# Designing a nanobody against a CopG ribbon-helix-helix protein

A surface that mixes hydrocarbon with charge poses a double problem. A binder must cover the nonpolar parts closely enough to displace water, yet give every charged group it buries a partner. The site considered here, on a ribbon-helix-helix CopG domain-containing protein from an unclassified Caudoviricetes virus, was of this kind: its helices presented alanines and leucines among lysines and glutamates.

Target sequence: MTGIRVYTLLTPGQKAELTALAAKLDRSVSYLIGRAIKDHIGGRARYSSAEATKKVFTRTDKETADRVKAVAAANSVHEWEVVNAAVETYLEAQN

Starting nanobody (VHH): DVQLVESGGGLVQPGGSLRLSCAASESIAGIKKMAWYRQGPGEQRELVAVILDNGITGYADSVKGRFTISRDNAKNMVYLLMSNLRPEDTAVYYCNRARGGPWGQGTQVTVSS

Predicted complex (target, then binder):
């Protein structure tokens, strides 16, 4: 179910890397952000970069959106920062 | 891990071109992501180009259409062809695995009239 819009901000480098991976997998950047949330959301010690300026969206189900909200609240950060951290972890896992 | 040595930097005028080279100490054929990063004065090191093991590339918007990353797995080389260079491209350029380390010394590119 892709009914709930969730956004993040990416650094130019994160976007470049994610775009390349999306092309390799024949998927959209939006799809990969959704995968990152589902597979890699968790408590990271660091959540944001001052250079994250590229706004991107995905759509996801209620359960996943609620997890983003809960993790953001638990860590006193914005939801977009939780998603950014999940994308970072996803990109690390693809090395 | 793989040792990577950058070269090919220099002083160039705006609008000019430059090719950076990255020599690897061992085979890069199995490395899924190779990348060029840059760090300008007072800035954090940021990825500007990435190339995957199947040759697919990605670029930061600021360099897209002007920079071309390539890899030659047989020679254990990664390249960055930079065209239409601008003063804001001035930086130390580093080659590495995407999300790798440790970093080499890099190669300085200075774009100035």
């Amino acid at each position: 179910m892709t009914g709930i819009r969730v956004y993040t901000l990416l650094t130019p480098g994160q976007k470049a890397e994610l775009t390349a991976l999306a092309a390799k997998l024949d998927r959209s950047v939006s799809y990969l952000i959704g995968r990152a949330i589902k597979d890699h959301i968790g408590g990271r010690a660091r959540y944001s970069s001052a250079e994250a300026t590229k706004k991107v969206f995905t759509r996801t189900d209620k359960e996943t959106a609620d997890r983003v909200k809960a993790v953001a609240a638990a860590n006193s950060v914005h939801e977009w920062e939780v998603v950014n951290a999940a994308v970072e972890t996803y990109l690390e896992a693809q090395n | 891990d793989v040792q990577l040595v950058e070269s090919g930097g220099g002083l160039v005028q705006p609008g000019g071109s430059l090719r950076l080279s990255c020599a690897a100490s061992e085979s890069i054929a199995g490395i899924k992501k190779m990348a060029w990063y840059r760090q300008g004065p007072g800035e954090q090191r940021e990825l500007v180009a990435v190339i995957l093991d199947n040759g697919i590339t990605g670029y930061a918007d600021s360099v897209k259409g002007r920079f071309t990353i390539s890899r030659d797995n047989a020679k254990n080389m990664v390249y960055l062809l930079m065209s239409n260079l601008r003063p804001e491209d001035t930086a130390v350029y580093y080659c590495n695995r995407a999300r790798g380390g440790p970093w080499g010394q890099g190669t300085q590119v200075t774009v100035s009239s």

Residues are numbered sequentially along each chain, not by an antibody numbering scheme. All structures and binding outcomes described here were computed, and none was measured.

In the starting model, the nanobody's CDR2 loop lay along the target helix bearing Ala20, Leu21 and Lys24, while CDR1 and CDR3 reached target Glu17 and the C-terminal stretch from Glu88 to Asn95. Each candidate was made from the template, meaning the best design so far, and compared with it. All mutations were in the nanobody.

## Candidate 1: Thr57Arg

Thr57, in CDR2, only grazed target Ala20. The Thr57Arg variant's predicted affinity sank far below the template's.

No reliable binding pose emerged. Arginine is long and charged and lacks threonine's β-branch, so it may have crowded the interface or altered the loop, but the old contact was too slight to explain the loss.

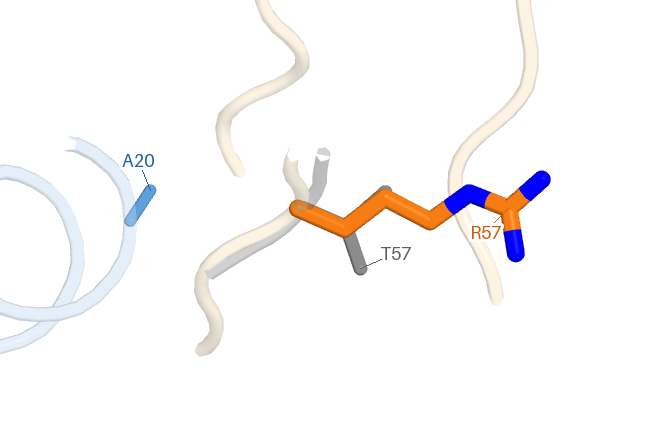
Thr57Arg laid onto the template's pose near target Ala20, with the old side chain gray, the new one orange and target residues blue. Only one of the repeated predictions is pictured each time, with dashes for its possible hydrogen bonds; the discussion ignores those that don't recur across predictions.

## Candidate 2: Arg99Tyr/Gly100Ser

In CDR3, Arg99 formed salt bridges with target Glu17 and Glu88 and rested against Leu91 and Glu92, while Gly100 had no lasting contact. The pair appeared strongly detrimental to predicted binding.

The complex could not be modelled with confidence. Removing a positive charge from between acidic side chains was a plausible cause, although the serine may have contributed.

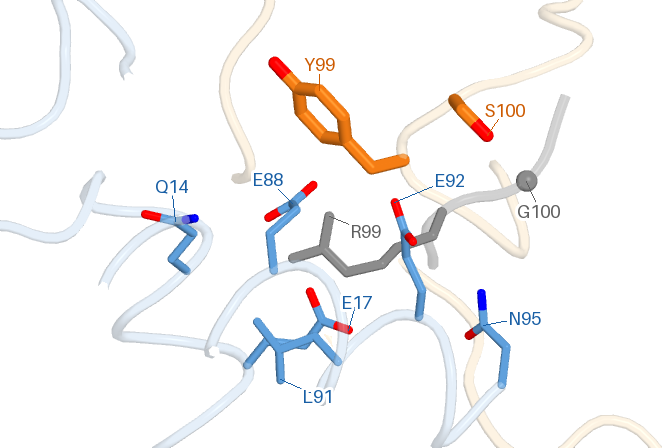
Arg99Tyr/Gly100Ser laid onto the template's pose, with target Glu17, Glu88, Leu91 and Glu92.

## Candidate 3: Ile56Met

Ile56, in CDR2, lay against target Ala20, Ala23 and Lys24. Should Ile56Met be made, the prediction ran, recognition of the target would deteriorate severely.

The variant found no convincing pose. Methionine is also hydrophobic, but it is unbranched and flexible, which suggested that shape mattered on this shallow patch.

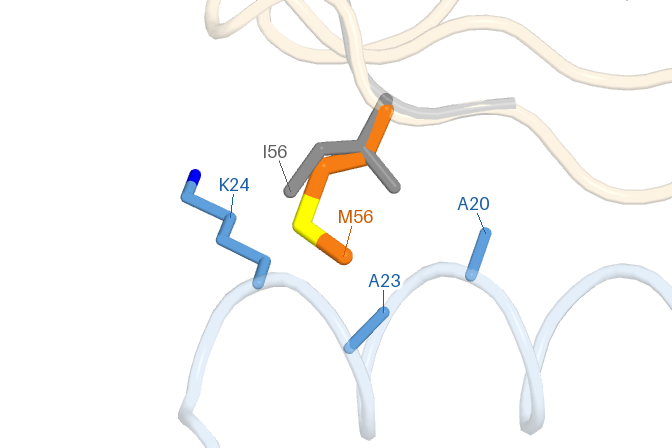
Ile56Met overlaid on the template's pose beside target Ala20, Ala23 and Lys24.

## Candidate 4: Lys33Thr/Asn54Thr/Ile56Val/Tyr59Gln

Lys33, in CDR1, formed a salt bridge with target Glu17, hydrogen-bonded to the Leu91 backbone and touched Gln94 and Asn95. In CDR2, Asn54 met target Lys24, Ile56 covered the alanine patch and Tyr59 brushed Ala16. When these mutations were examined together, modelled binding was greatly diminished.

No dependable pose remained. Threonine could not replace the lysine's charge, and valine offered less surface than isoleucine, but the blame could not be apportioned.

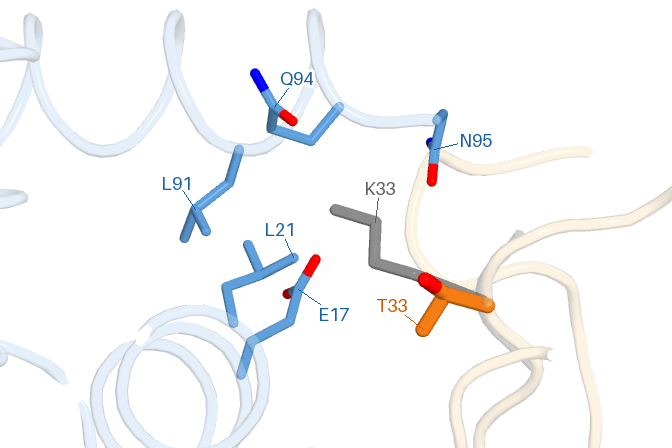
Lys33Thr laid onto the template's pose, with target Glu17, Leu91, Gln94 and Asn95.

## Candidate 5: Leu52Asn

Leu52, in CDR2, nestled against target Ala20, Leu21 and Lys24. Leu52Asn amounted to a major downgrade in predicted binding.

The model could not place the variant reliably. Asparagine is close to leucine in size, so the likely fault was polarity: an amide buried against hydrocarbon gives up water and gains no hydrogen bonds in return.

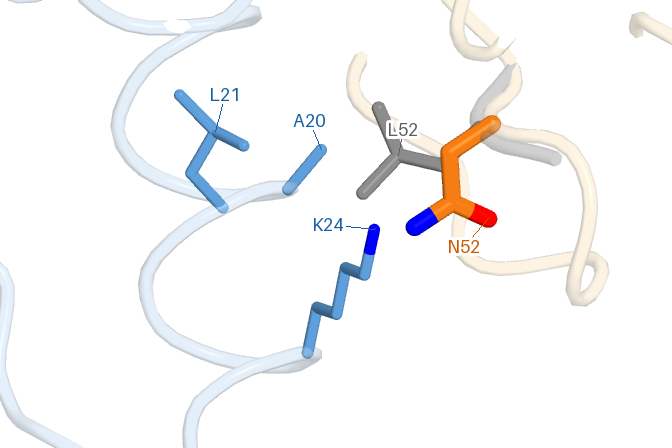
Leu52Asn overlaid on the template's pose against target Ala20, Leu21 and Lys24.

## Candidate 6: Ala29Ser/Ile56Thr

Ala29, in CDR1, made no steady contact, whereas Ile56 spanned target Ala20, Ala23 and Lys24. These mutations improved computed affinity, and the candidate became the template.

Thr56 hydrogen-bonded to the backbone of target Ala20 and still touched Ala23, while Ser29 stayed clear of the target. Framework Leu47 also gained contact with target Glu17. Threonine keeps a β-branch and adds a hydroxyl, which may have anchored the loop, although an indirect effect of Ser29 could not be excluded.

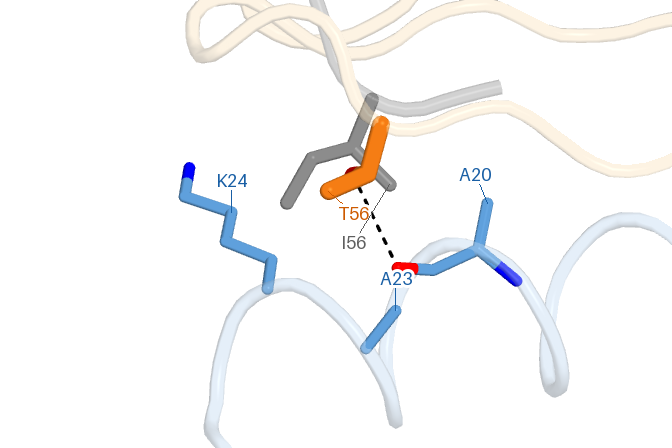
Ile56Thr beside target Ala20, Ala23 and Lys24.

## Candidate 7: Gly58Asn/Ala98Arg

Gly58, in CDR2, skimmed target Ala16 and Ala20, and the backbone of Ala98, in CDR3, hydrogen-bonded to target Asn95. The variant's predicted affinity fell well below the template's, by a large margin.

No trustworthy pose was obtained. Both mutations put larger side chains where small residues had approached the target, so crowding at either position was a reasonable inference.

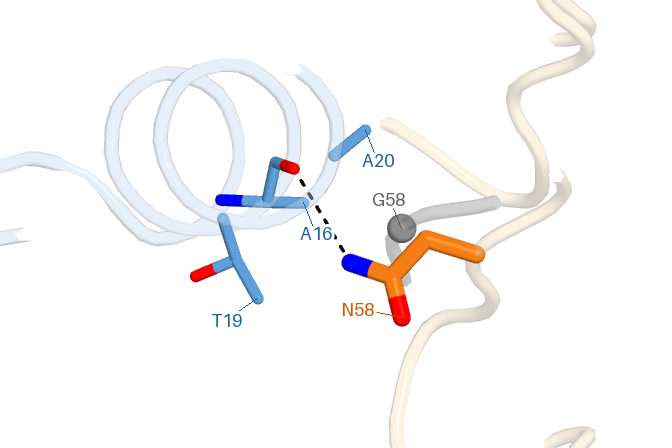
Gly58Asn near target Ala16, Thr19 and Ala20.

## Candidate 8: Thr56Val

Thr56 held the backbone of target Ala20 by a hydrogen bond and touched Ala23. In the model, Thr56Val appeared highly detrimental to binding.

Val56 touched only Ala20, and framework Asp61 lost its salt bridge with target Lys15. Valine has nearly threonine's shape, with a methyl replacing the hydroxyl. It probably fell between two workable solutions, having neither threonine's hydrogen bond nor isoleucine's reach.

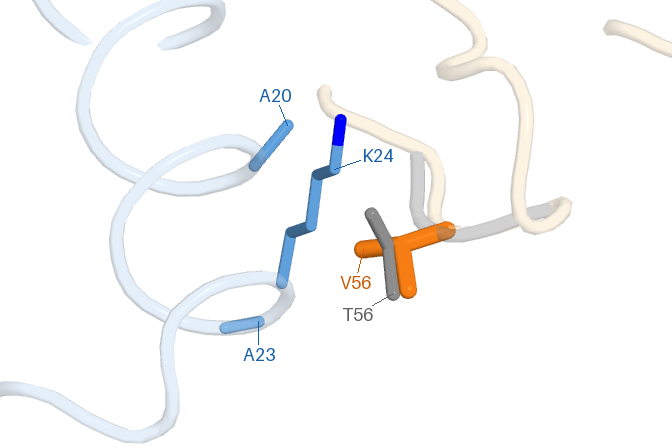
Thr56Val with target Ala20, Ala23 and Lys24.

## Candidate 9: Leu52Met/Thr56Val/Gly58Phe/Gly100His

Leu52 and Thr56 engaged the target helix from Ala20 to Lys24. Gly58 lightly touched target Ala16 and Ala20, as Gly100 did Asn95. Were these mutations made, recognition of the target would be expected to deteriorate sharply.

The variant had no well-defined pose. Val56 had already been costly alone, and a phenyl ring in place of Gly58 may have added a clash.

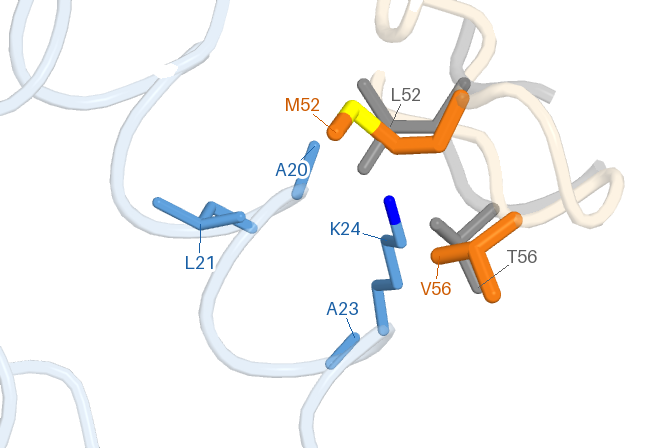
Leu52Met/Thr56Val beside target Ala20, Leu21, Ala23 and Lys24.

## Candidate 10: Lys33Arg/Leu52Phe/Asn54Asp/Thr56Ile

Lys33 engaged target Glu17, Gln94 and the Leu91 backbone. Leu52 covered target Ala20, Leu21 and Lys24, Asn54 leaned on Lys24, and Thr56 bonded to the Ala20 backbone. On examination, predicted binding was diminished by this combination.

Arg33 kept the lysine's contacts and added a hydrogen bond to target Asn95, Phe52 kept the leucine's, and Asp54 formed a salt bridge with Lys24. However, Ile56 touched only Lys24, and nanobody Ala98 lost its bond to Asn95. The new salt bridge may have been worth little, because nanobody Asp53 already paired with that lysine, but no single cause was isolated.

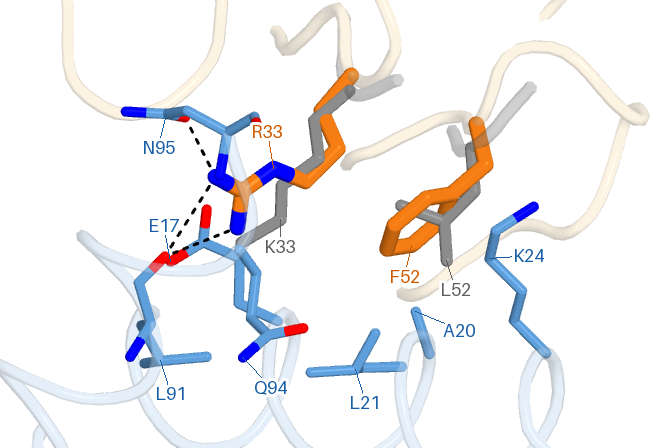
Lys33Arg/Leu52Phe with target Glu17, Ala20, Leu21, Lys24, Leu91, Gln94 and Asn95.

## Candidate 11: Lys33Arg

Lys33 paired with target Glu17, bonded to the Leu91 backbone and touched Gln94. Taken alone, Lys33Arg was an upgrade to predicted binding, and it was carried into the template.

Arg33 kept the salt bridge and lay against target Asn95 in place of Leu91 and Gln94. Elsewhere, nanobody Asp61 lost its salt bridge with target Lys15, and Ala98 its bond to Asn95. The broad guanidinium group may have paired better with Glu17, but the contacts alone did not explain the gain.

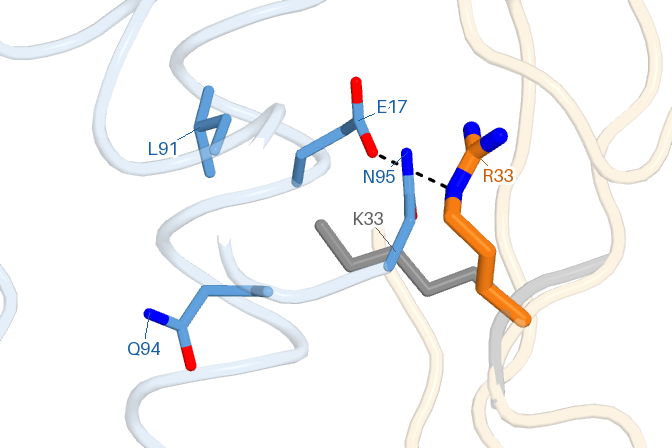
Lys33Arg among target Glu17, Leu91, Gln94 and Asn95.

## Candidate 12: Lys32Tyr/Thr56Ile

Lys32, in CDR1, made only glancing contact with target Gln94 and Asn95. Thr56 bonded to the Ala20 backbone and now touched both Ala23 and Lys24. The pair weakened computed affinity.

Tyr32 settled against target Gln94 and Asn95, and Ile56 covered Ala20, Ala23 and Lys24 without the hydrogen bond. Nanobody Leu52 lost target Leu21, Leu47 lost Glu17, and framework Glu46 came near the like-charged target Glu51. The added packing apparently did not repay these costs.

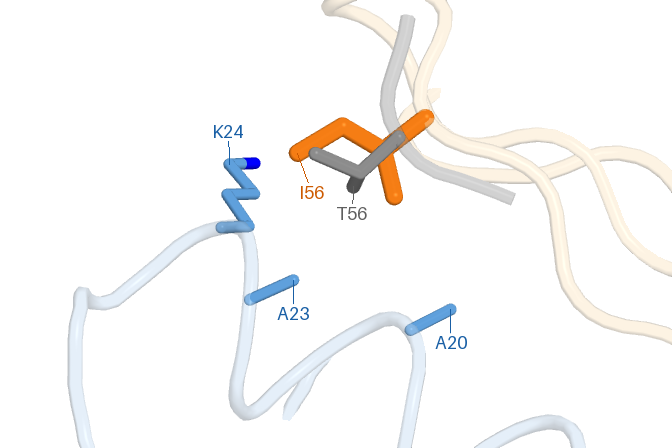
Thr56Ile against target Ala20, Ala23 and Lys24.

## Candidate 13: Lys32Tyr/Met34Ile/Leu52Phe/Thr56Ile

Lys32 grazed target Gln94 and Asn95, and Met34, also in CDR1, had no steady contact. Leu52 and Thr56 shared the target patch from Ala20 to Lys24. This variant's predicted affinity rose above the template's, and it became the new template.

Tyr32 now reached target Leu21 and Lys24 as well as Gln94 and Asn95. Phe52 covered Ala20, Leu21 and Lys24, Ile56 covered Ala20, Ala23 and Lys24, and Ile34 remained off the interface.

Only Met34Ile and Leu52Phe separated this candidate from the previous one, so one or both made the difference. The rings at 32 and 52 may have enclosed target Leu21 together, or Ile34 may have repositioned CDR1 from within. Phe52 had not been enough in candidate 10, suggesting that any benefit depended on its neighbors.

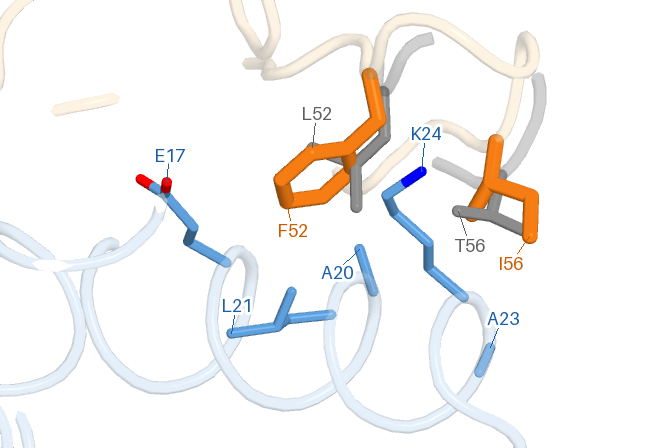
Leu52Phe/Thr56Ile with target Glu17, Ala20, Leu21, Ala23 and Lys24.

## Candidate 14: Phe52Ile/Asp53Arg

Phe52 lay over target Ala20, Leu21 and Lys24, and its CDR2 neighbor Asp53 formed a salt bridge with Lys24. The mutations appeared severely detrimental to modelled binding.

No credible pose was found. Arginine would turn attraction to Lys24 into repulsion, and isoleucine would cover less surface than the ring. Either could have contributed.

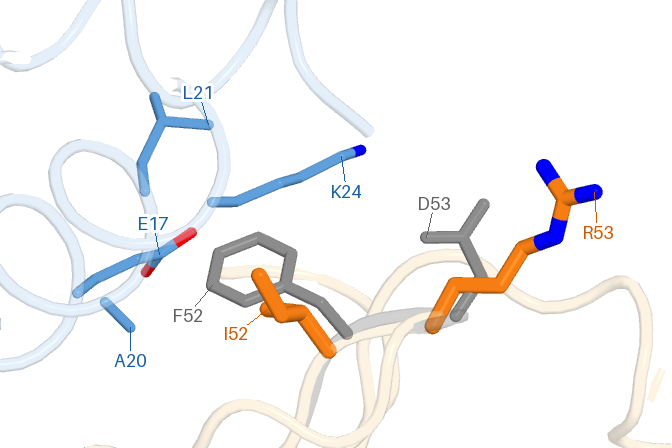
Phe52Ile/Asp53Arg near target Glu17, Ala20, Leu21 and Lys24.

## Candidate 15: Gly100His

Gly100 had no persistent contact in this template. With Gly100His, recognition of the target was predicted to continue essentially unaltered, and the mutation was not retained.

His100 hydrogen-bonded to target Glu88 and Glu92 and rested against the latter. Such bonds at an exposed edge may merely replace those made with water, so new contacts need not bring a predicted gain.

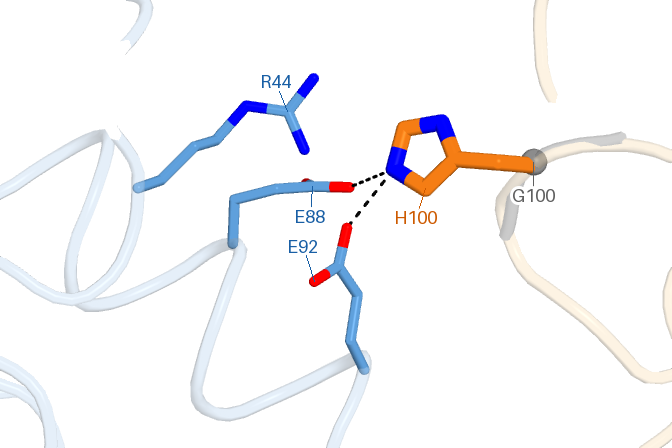
Gly100His with target Arg44, Glu88 and Glu92.

## Candidate 16: Arg33Lys/Arg99Tyr

Arg33 paired with target Glu17, while Arg99 bridged Glu17 and Glu88 and lay against Leu91 and Glu92. Together the mutations weakened predicted affinity, and the template stood.

Lys33 kept the salt bridge and bonded to the backbones of target Leu91 and Gln94, but Tyr99 merely brushed Glu88. Losing the Arg99 salt bridges probably hurt, as in candidate 2, although Arg33Lys also undid an earlier gain.

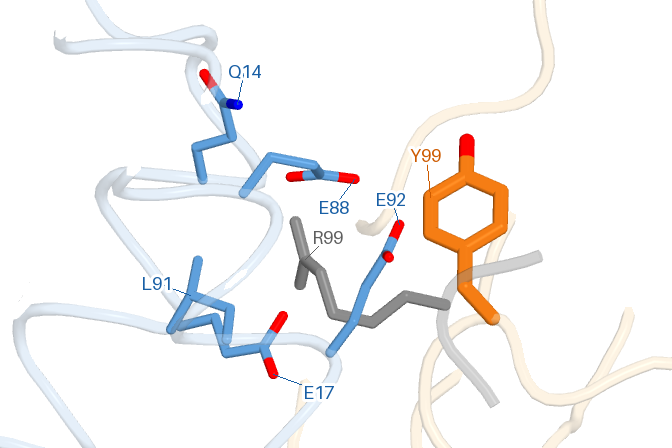
Arg99Tyr among target Gln14, Glu17, Glu88, Leu91 and Glu92.

## What the target wants from a binder

The best design was candidate 13, which carried Ala29Ser/Lys32Tyr/Lys33Arg/Met34Ile/Leu52Phe, with position 56 returned to isoleucine. Its interface was modelled with confidence, and its predicted binding was far better than that of the starting nanobody.

Final sequence: DVQLVESGGGLVQPGGSLRLSCAASESISGIYRIAWYRQGPGEQRELVAVIFDNGITGYADSVKGRFTISRDNAKNMVYLLMSNLRPEDTAVYYCNRARGGPWGQGTQVTVSS

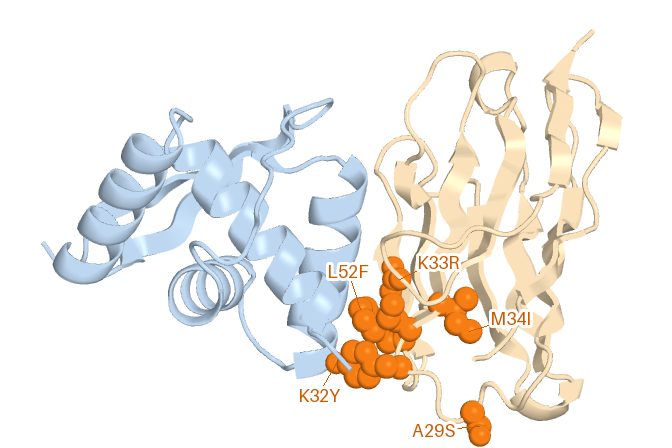
The final complex, with the target pale blue, the nanobody pale orange and side chains that differ from the start as orange spheres.

The predictions favored a hydrophobic cover for the target patch formed by Ala20, Leu21, Ala23 and the stem of Lys24. Nanobody position 52 suited leucine or, in the final combination, phenylalanine, with Tyr32 extending the cover toward target Gln94 and Asn95. Position 56 suited either threonine, which bonded to the helix backbone, or isoleucine, which spanned the patch, depending on the surrounding residues.

Around this patch, the predictions favored complementary charges: Arg33 and Arg99 facing target Glu17, with Arg99 also reaching Glu88, and Asp53 facing target Lys24. Framework Asp61 supplied a peripheral salt bridge to target Lys54.

The models argued against asparagine at 52, methionine or valine at 56, and arginine at 57. Less certainly, because these mutations came only in combinations, they disfavored enlarging Gly58 or Ala98, reversing the charge at 53, and removing the charge at 33 or 99.